The target is a bacterial SnoaL-like domain protein.

Target sequence: MNDRTDAVPAHWHADTQDAGRLVRAVYECISGPAGAARDWARFRYLQHPRALSLRTVVEADGSTRAAVFDVDSYIADVEAFFTGNDFHEVETDQRIERFGQIAHIWSKYEARPTPDSPTVLKRGANSIQLCHEQGRWWVFCTVWDNEREGLRFDLF

Starting minibinder sequence: GLKDLLSPEELEELRQALLRLRAISESEFWKDMLSYAAGQLTPSDEESSNSPKPQADVVSIAINSGIAANPDKLSPEEIESMKAAVERMRAKV

Here is the predicted structure of the unmutated complex.
């Protein structure tokens, strides 16, 4: 996958021209009703070829670990859940800090069965590192944690 | 919220169901969803996300989906116990 624009829908490329818009496009790719095919081709297009993501985990004994993924292992990990469950990840707020070709985004999210459901399946924040390279923004690293007892995202 | 409607025993039944489902799940995504659902049952001094019906929906979805996703890892008795716990919760909401 060498060509960035010739063989892809125009709106995939347009999404890569703004760091904040790029993040919202990632949420669209993973959202949908149970059993609906997710847009994994678009999801891969939005990620740097060497992108990583991870979930921070606090175990029952208080110890911590990271569940680390590349793009393919992330897809493999989530696919069974999306087969059986409605899942829409909604961004509720976003803050961007940019320095040249580097951007960092805090993205607050709520996962819901449908976009307007009052049921929140999980709520938290992604810390997203992006870079601008070869005429476009790339998601390079995504790290997330969920709100829980004693932990609220209140940076903004 | 939900914790104000259920007895300590009812909360513990649901918590144990979620912990069991988390322990048998192989997917980090499932563990994430199950851990969040368990949080709906915990008393919270700082949190006021407290409408009981959406909280009950989260717990119900997590338990029922978790049962469906693990057909070979739960005995019929475990499944019946988990579903009964969900039904007792629903009756109070």
């Amino acid at each position: 996958m060498n060509d960035r624009t010739d063989a892809v829908p125009a709106h995939w490329h347009a999404d890569t021209q703004d760091a904040g818009r790029l993040v919202r496009a990632v949420y669209e790719c993973i959202s949908g009703p149970a059993g609906a095919a997710r847009d994994w081709a678009r999801f891969r297009y939005l990620q740097h070829p060497r992108a990583l993501s991870l979930r921070t985990v606090v175990e029952a004994d208080g110890s911590t670990r990271a569940a680390v993924f590349d793009v393919d292992s992330y897809i493999a990990d989530v696919e069974a859940f999306f087969t059986g469950n409605d899942f829409h990840e909604v961004e509720t707020d976003q803050r961007i800090e940019r320095f040249g070709q580097i951007a960092h985004i805090w993205s607050k999210y709520e996962a819901r069965p449908t976009p307007d459901s009052p049921t929140v399946l999980k709520r938290g924040a992604n810390s997203i590192q992006l870079c601008h390279e070869q005429g476009r923004w790339w998601v390079f690293c995504t790290v997330w944690d969920n709100e829980r007892e004693g932990l609220r995202f209140d940076l903004f | 919220g939900l914790k104000d409607l259920l007895s300590p025993e009812e909360l513990e039944e649901l918590r144990q169901a979620l912990l069991r489902l988390r322990a048998i799940s192989e997917s980090e995504f499932w563990k994430d969803m199950l851990s969040y659902a368990a949080g709906q049952l915990t008393p919270s001094d700082e949190e006021s996300s407290n409408s009981p019906k959406p909280q009950a929906d989260v717990v119900s979805i997590a338990i029922n989906s978790g049962i469906a996703a693990n057909p070979d890892k739960l005995s019929p008795e475990e499944i019946e116990s988990m579903k009964a716990a969900v039904e007792r919760m629903r009756a109070k909401v």

All structures and binding outcomes described here are computed predictions, and none has been measured in an experiment.

## Mutant 1: D32L

D32L, in the binder's second helix, leaves predicted affinity about the same as in the starting design, our first baseline. The aspartate forms salt bridges with target R55 and K122 and hydrogen bonds with W144 and N146. Leucine can make none of these, but rests against R55, K122 and N146, so packing may compensate for the lost polar bonds. The baseline keeps D32.

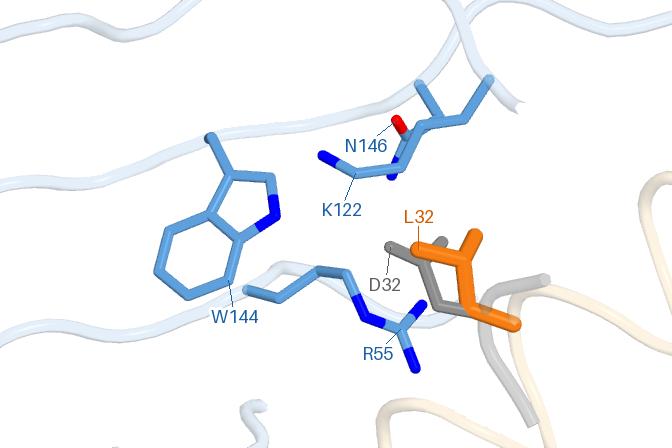
D32L among target R55, K122, W144 and N146, with the old side chain in gray, the new one in orange and target residues in blue. The close-ups each come from a single predicted structure, whose polar contacts are dashed; the text counts only contacts that most of the models share.

## Mutant 2: T42R

T42R, further along the second helix, ranks level with the baseline. Arginine could in principle pair with the nearby target E149, but it only grazes that residue, as threonine does. Placing opposite charges near each other does not guarantee a salt bridge, and T42 stays.

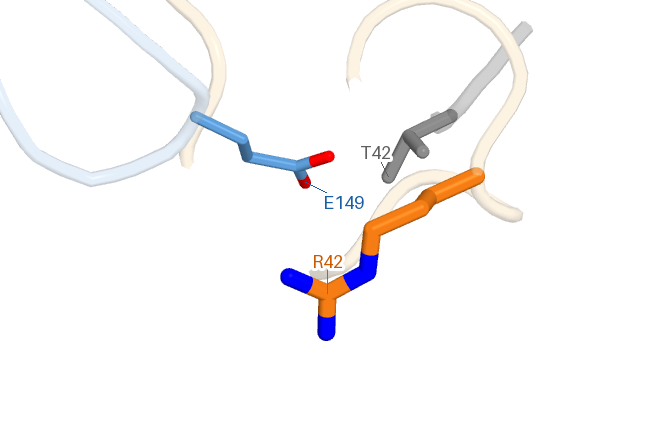
T42R beside target E149.

## Mutant 3: S35D

With S35D, also in the second helix, predicted affinity rises. The serine has no stable contact with the target, whereas aspartate forms a salt bridge with target R55, already a partner of binder E28 and D32. This extra charge pair probably explains the gain, which comes despite the loss of a hydrogen bond between binder S65 and target N85. The mutant becomes the baseline.

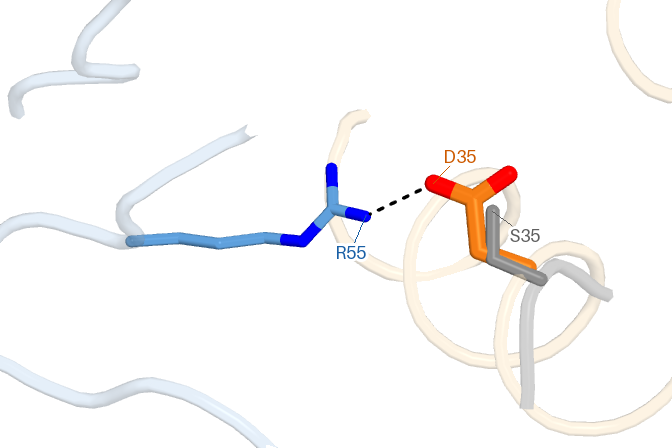
S35D beside target R55.

## Mutant 4: S48W

S48W, in the loop after the second helix, makes little difference to predicted affinity. Serine has no lasting partner, while tryptophan lies against target R148 and R152 and uses its backbone to hydrogen-bond with R123. Aromatic rings often stack well on arginine, so the contacts do not explain the lack of benefit. The mutation is set aside.

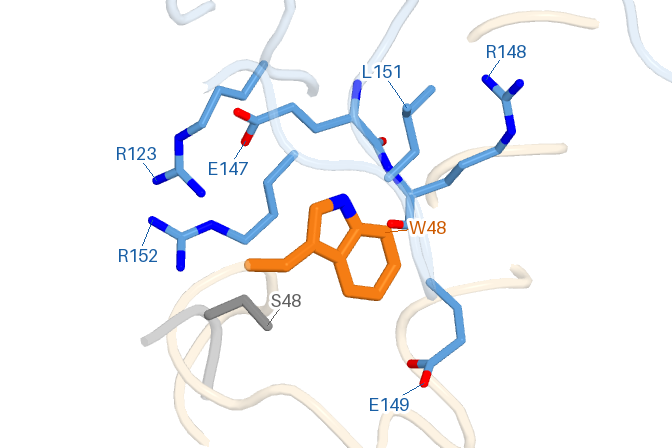
S48W with target R123, E147, R148, E149, L151 and R152.

## Mutant 5: W30R

W30R, early in the second helix, ranks about the same as the baseline. Tryptophan sits against the ring of target F81, and arginine only brushes A80 and F81. Binder F29 and M33 also cover F81, which may be why this aromatic contact can be spared. W30 is retained.

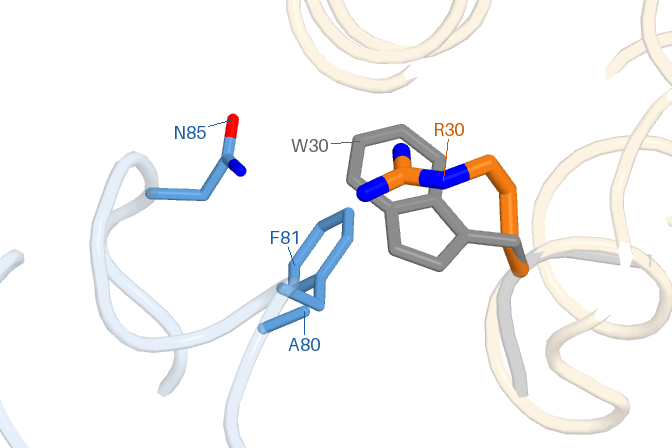
W30R near target A80, F81 and N85.

## Mutant 6: Y36W

Predicted affinity holds steady with Y36W in the second helix. Tyrosine lies along target L121, K122, R123 and N146. The larger tryptophan spans V120 through R123, reaches E147 and hydrogen-bonds to the backbone of V120 and L121. Meanwhile binder M33 loses touch with target F87, possibly offsetting the additions. The baseline is unchanged.

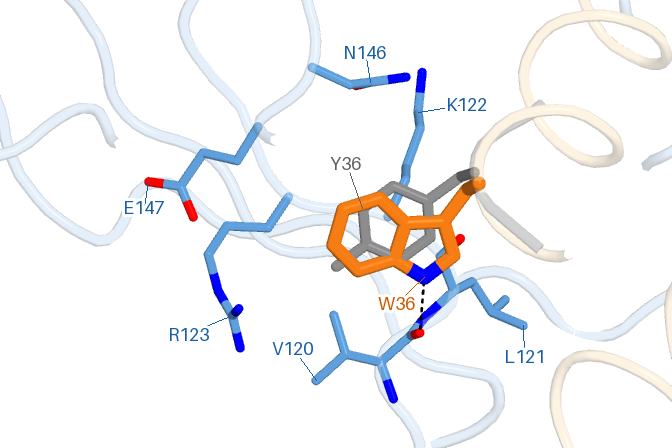
Y36W with target V120 through R123, N146 and E147.

## Mutant 7: D32A

D32A comes out behind in the prediction. Alanine still touches target R55, but the salt bridges to R55 and K122 and the hydrogen bonds to W144 and N146 are gone. Binder D35 loses its bridge to R55 as well.

Leucine was tolerated here, though on the earlier baseline. Together the two results suggest that this site needs either polar bonds or enough bulk to pack in their place, and alanine offers neither. D32 stays.

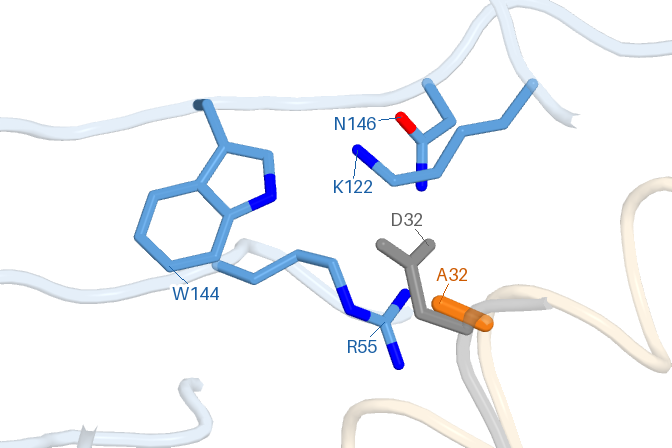
D32A among target R55, K122, W144 and N146.

## Mutant 8: Y36F

Y36F neither gains nor loses ground in the prediction. Without the hydroxyl, the ring still lies along target L121, K122 and R123, and it trades contact with N146 for V120. The hydroxyl therefore seems to contribute little. The baseline keeps its tyrosine.

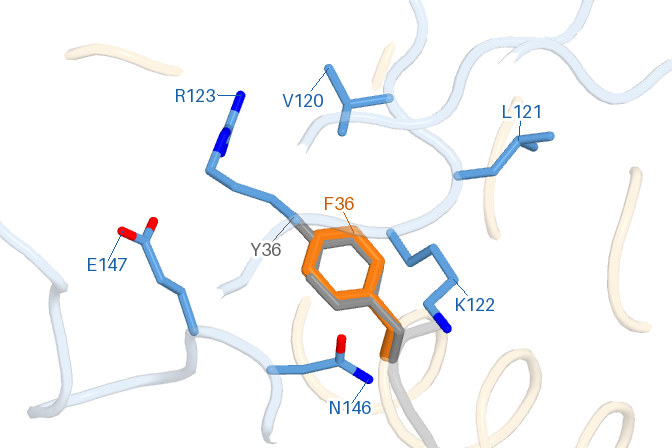
Y36F with target V120 through R123, N146 and E147.

## Mutant 9: S49V

Predicted affinity increases with the loop mutation S49V. Where serine makes no consistent contact, valine nestles against target V120 and R123. Its branched, nonpolar side chain is a plausible match for another valine and the hydrocarbon stem of an arginine.

The effect also spreads: binder N50 now touches target V120 and hydrogen-bonds to its backbone, and binder W30 reaches target A80. Valine may thus help seat this stretch of loop. The new baseline is S35D/S49V.

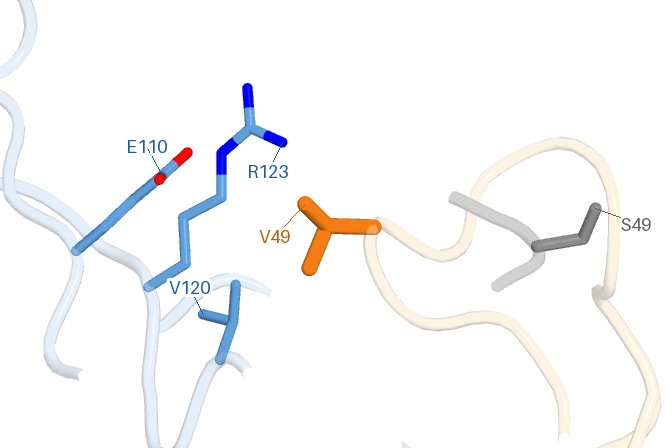
S49V with target E110, V120 and R123, the old binder laid onto the new pose.

## Mutant 10: S27I

S27I, in the loop before the second helix, ranks alongside the baseline. Serine's hydrogen bond to the backbone of target D77 gives way to packing against the same residue. Elsewhere, binder F29 and D32 gain some packing while binder E28 loses its salt bridge to target R55. These changes appear to balance, and S27 remains.

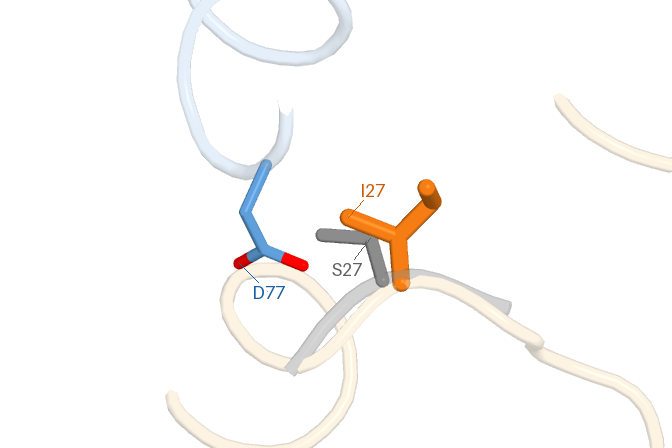
S27I beside target D77.

## Mutant 11: P54Y

P54Y, in the third helix, has no clear effect on predicted affinity. Proline and tyrosine both lean on P118 and T119 in a target loop, so the larger ring finds no new partner. Binder S65 regains its hydrogen bond to target N85, while binder W30 slips off target A80. The mutation is not kept.

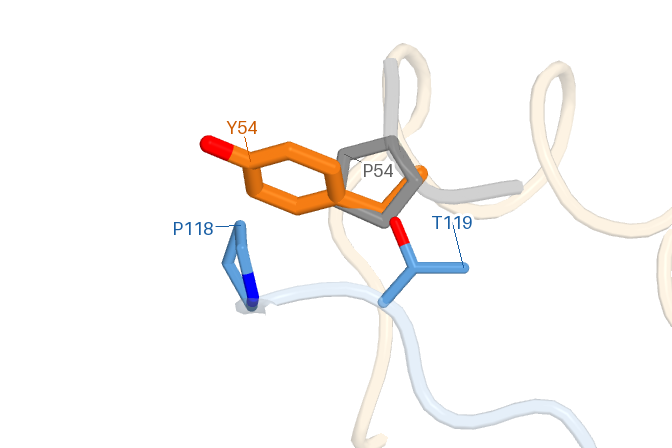
P54Y beside target P118 and T119.

## Mutant 12: P54A

P54A comes out even with the baseline in the prediction. Alanine keeps the contact with target T119 and gives up P118, with the same shifts at binder S65 and W30 that tyrosine produced. Touching P118 seems to matter little, and the baseline stands.

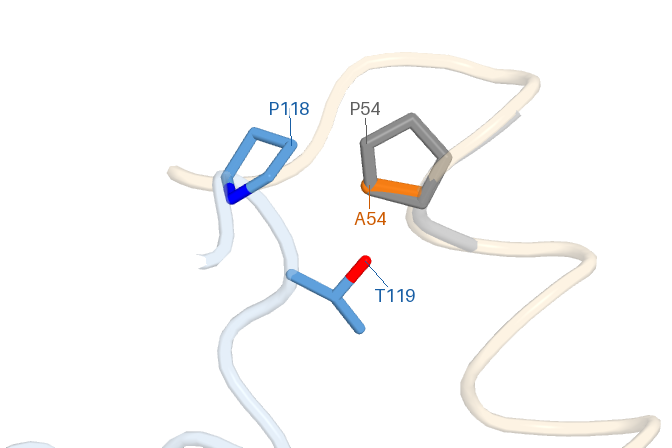
P54A beside target P118 and T119.

## Mutant 13: N50Y

With the loop mutation N50Y, predicted affinity falls. Asparagine fits against target V120 and hydrogen-bonds to its backbone, whereas tyrosine only skims R123 and R152. Binder V49 also loses its hold on target V120 and R123, and binder P54 leaves target T119. The bulky ring probably dislodges the loop, undoing contacts that came with S49V. N50 is retained.

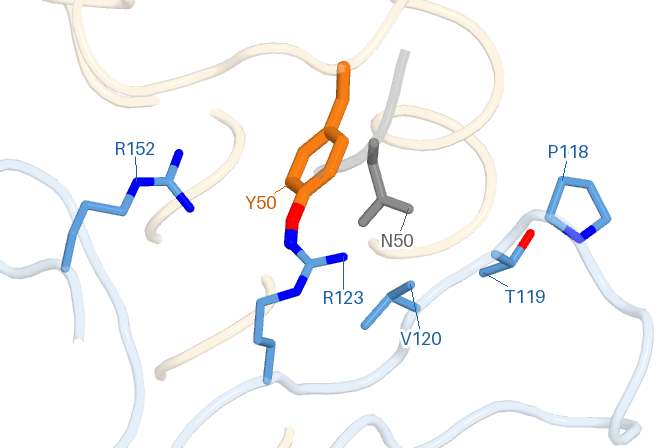
N50Y with target P118, T119, V120, R123 and R152.

## Mutant 14: P54Q

P54Q ranks no differently from the baseline. Glutamine meets target P118 and T119 just as proline does, although binder D57 stops packing against T119. Aromatic, small and polar replacements have now fared alike, suggesting that this position is not selective. Proline stays.

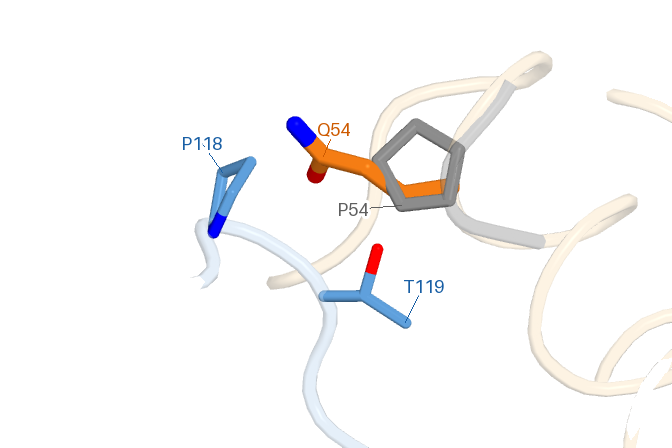
P54Q beside target P118 and T119.

## Mutant 15: Y36E

Y36E leaves predicted affinity roughly where it was. Glutamate gives up target L121 and R123, but stays against K122 and N146 and adds a hydrogen bond to N146. Binder E28, D32 and M33 each lose an interaction, while binder E46 picks up target E149, G150 and a salt bridge to R152. The tie may reflect this redistribution of contacts, and Y36 is kept.

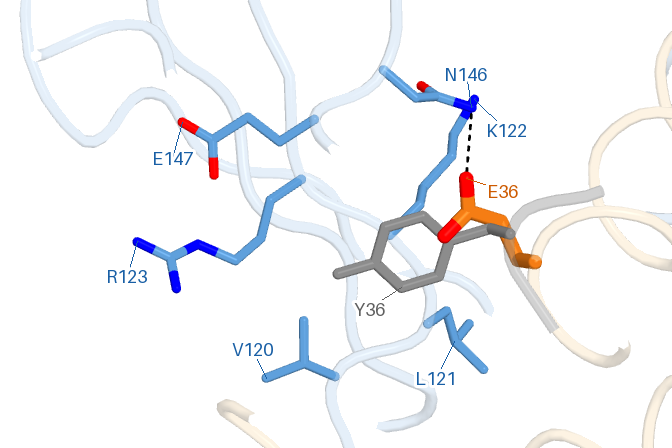
Y36E with target V120 through R123, N146 and E147.

## Mutant 16: P43M

P43M, just past the second helix, comes out ahead in the prediction. Proline contacts target E149, while the longer, flexible methionine lies against R148. Further along the loop, the backbone of binder E46 hydrogen-bonds to target R152 and binder E47 settles against E149. Binder W30 also gains a hydrogen bond to the backbone of target A80.

The benefit could come from methionine's packing, from releasing proline's constraint on the backbone, or from both. The baseline becomes S35D/P43M/S49V.

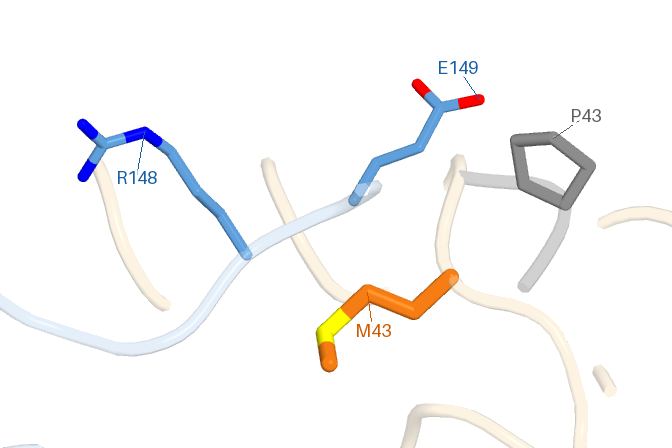
P43M with target R148 and E149, the old binder laid onto the new pose.

## Mutant 17: M43N

M43N ranks worse than the baseline. The shorter, polar asparagine loses the packing against target R148 and hardly reaches E149. The hydrogen bonds just gained by binder W30 and E46 disappear, and a new salt bridge from binder E47 to target R152 does not make up the difference. Asparagine also frees the backbone, so methionine's advantage likely depends on its own side chain. M43 stays.

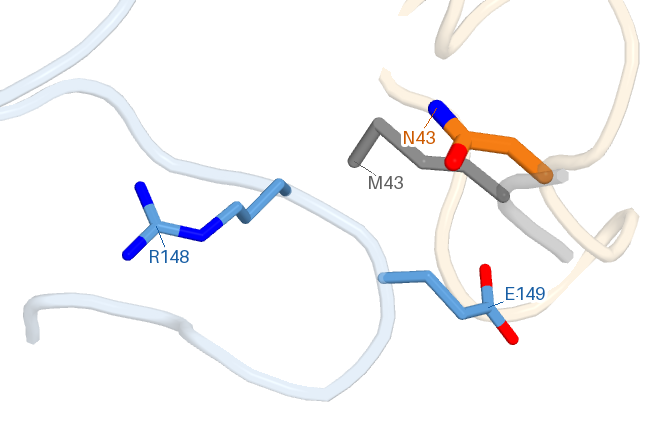
M43N near target R148 and E149.

## Mutant 18: T42S

Predicted affinity is essentially unchanged by T42S. Serine rests against target E149 as threonine does in this baseline, so the extra methyl group appears dispensable. The mutation is not carried forward.

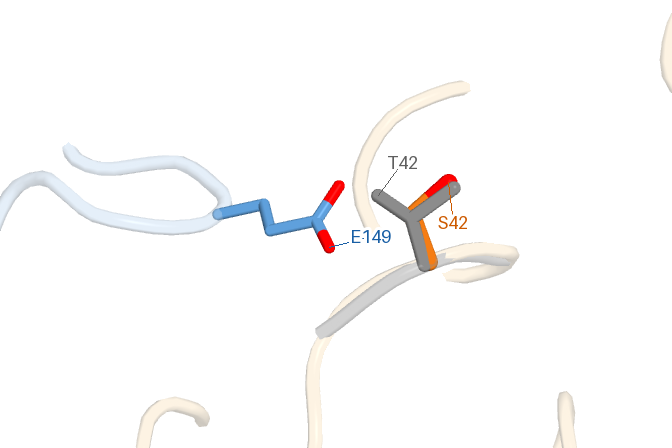
T42S beside target E149.

## The resulting design

The best design overall is S35D/P43M/S49V, which ranks far better than the starting design in the prediction and has a confidently modelled interface.

Final sequence: GLKDLLSPEELEELRQALLRLRAISESEFWKDMLDYAAGQLTMSDEESVNSPKPQADVVSIAINSGIAANPDKLSPEEIESMKAAVERMRAKV

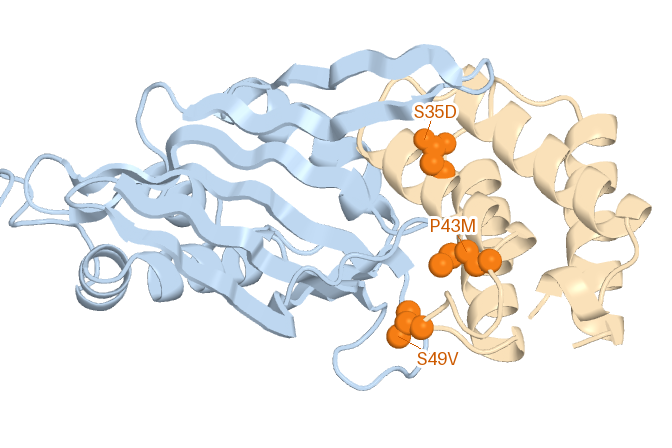
The whole final complex, with the target in pale blue, the binder in pale orange and the side chains changed by S35D/P43M/S49V as orange spheres.

## What this target wants from a binder

The predictions favor an interface built around the binder's second helix. Acidic side chains at binder positions 28, 32 and 35 surround target R55, with E28 also reaching target R65 and D32 reaching target K122. Beside them, binder F29 and M33 cover the aromatic patch around target F81 and F87. E28, F29 and M33 were never mutated, so their importance is inferred from contacts alone.

In the binder loop that follows, the predictions favor a long nonpolar side chain at 43 against target R148, a compact nonpolar one at 49 against target V120 and R123, and asparagine at 50 to bond with the target backbone. Binder positions 27, 30, 36, 42, 48 and 54 tolerate the replacements tried without improving, even when contacts are added.

The changes to avoid are shrinking binder position 32 to alanine, putting a short polar residue such as asparagine at 43, and placing a bulky ring such as tyrosine at 50. Each lowers predicted affinity, and each costs contacts at other binder positions as well as its own.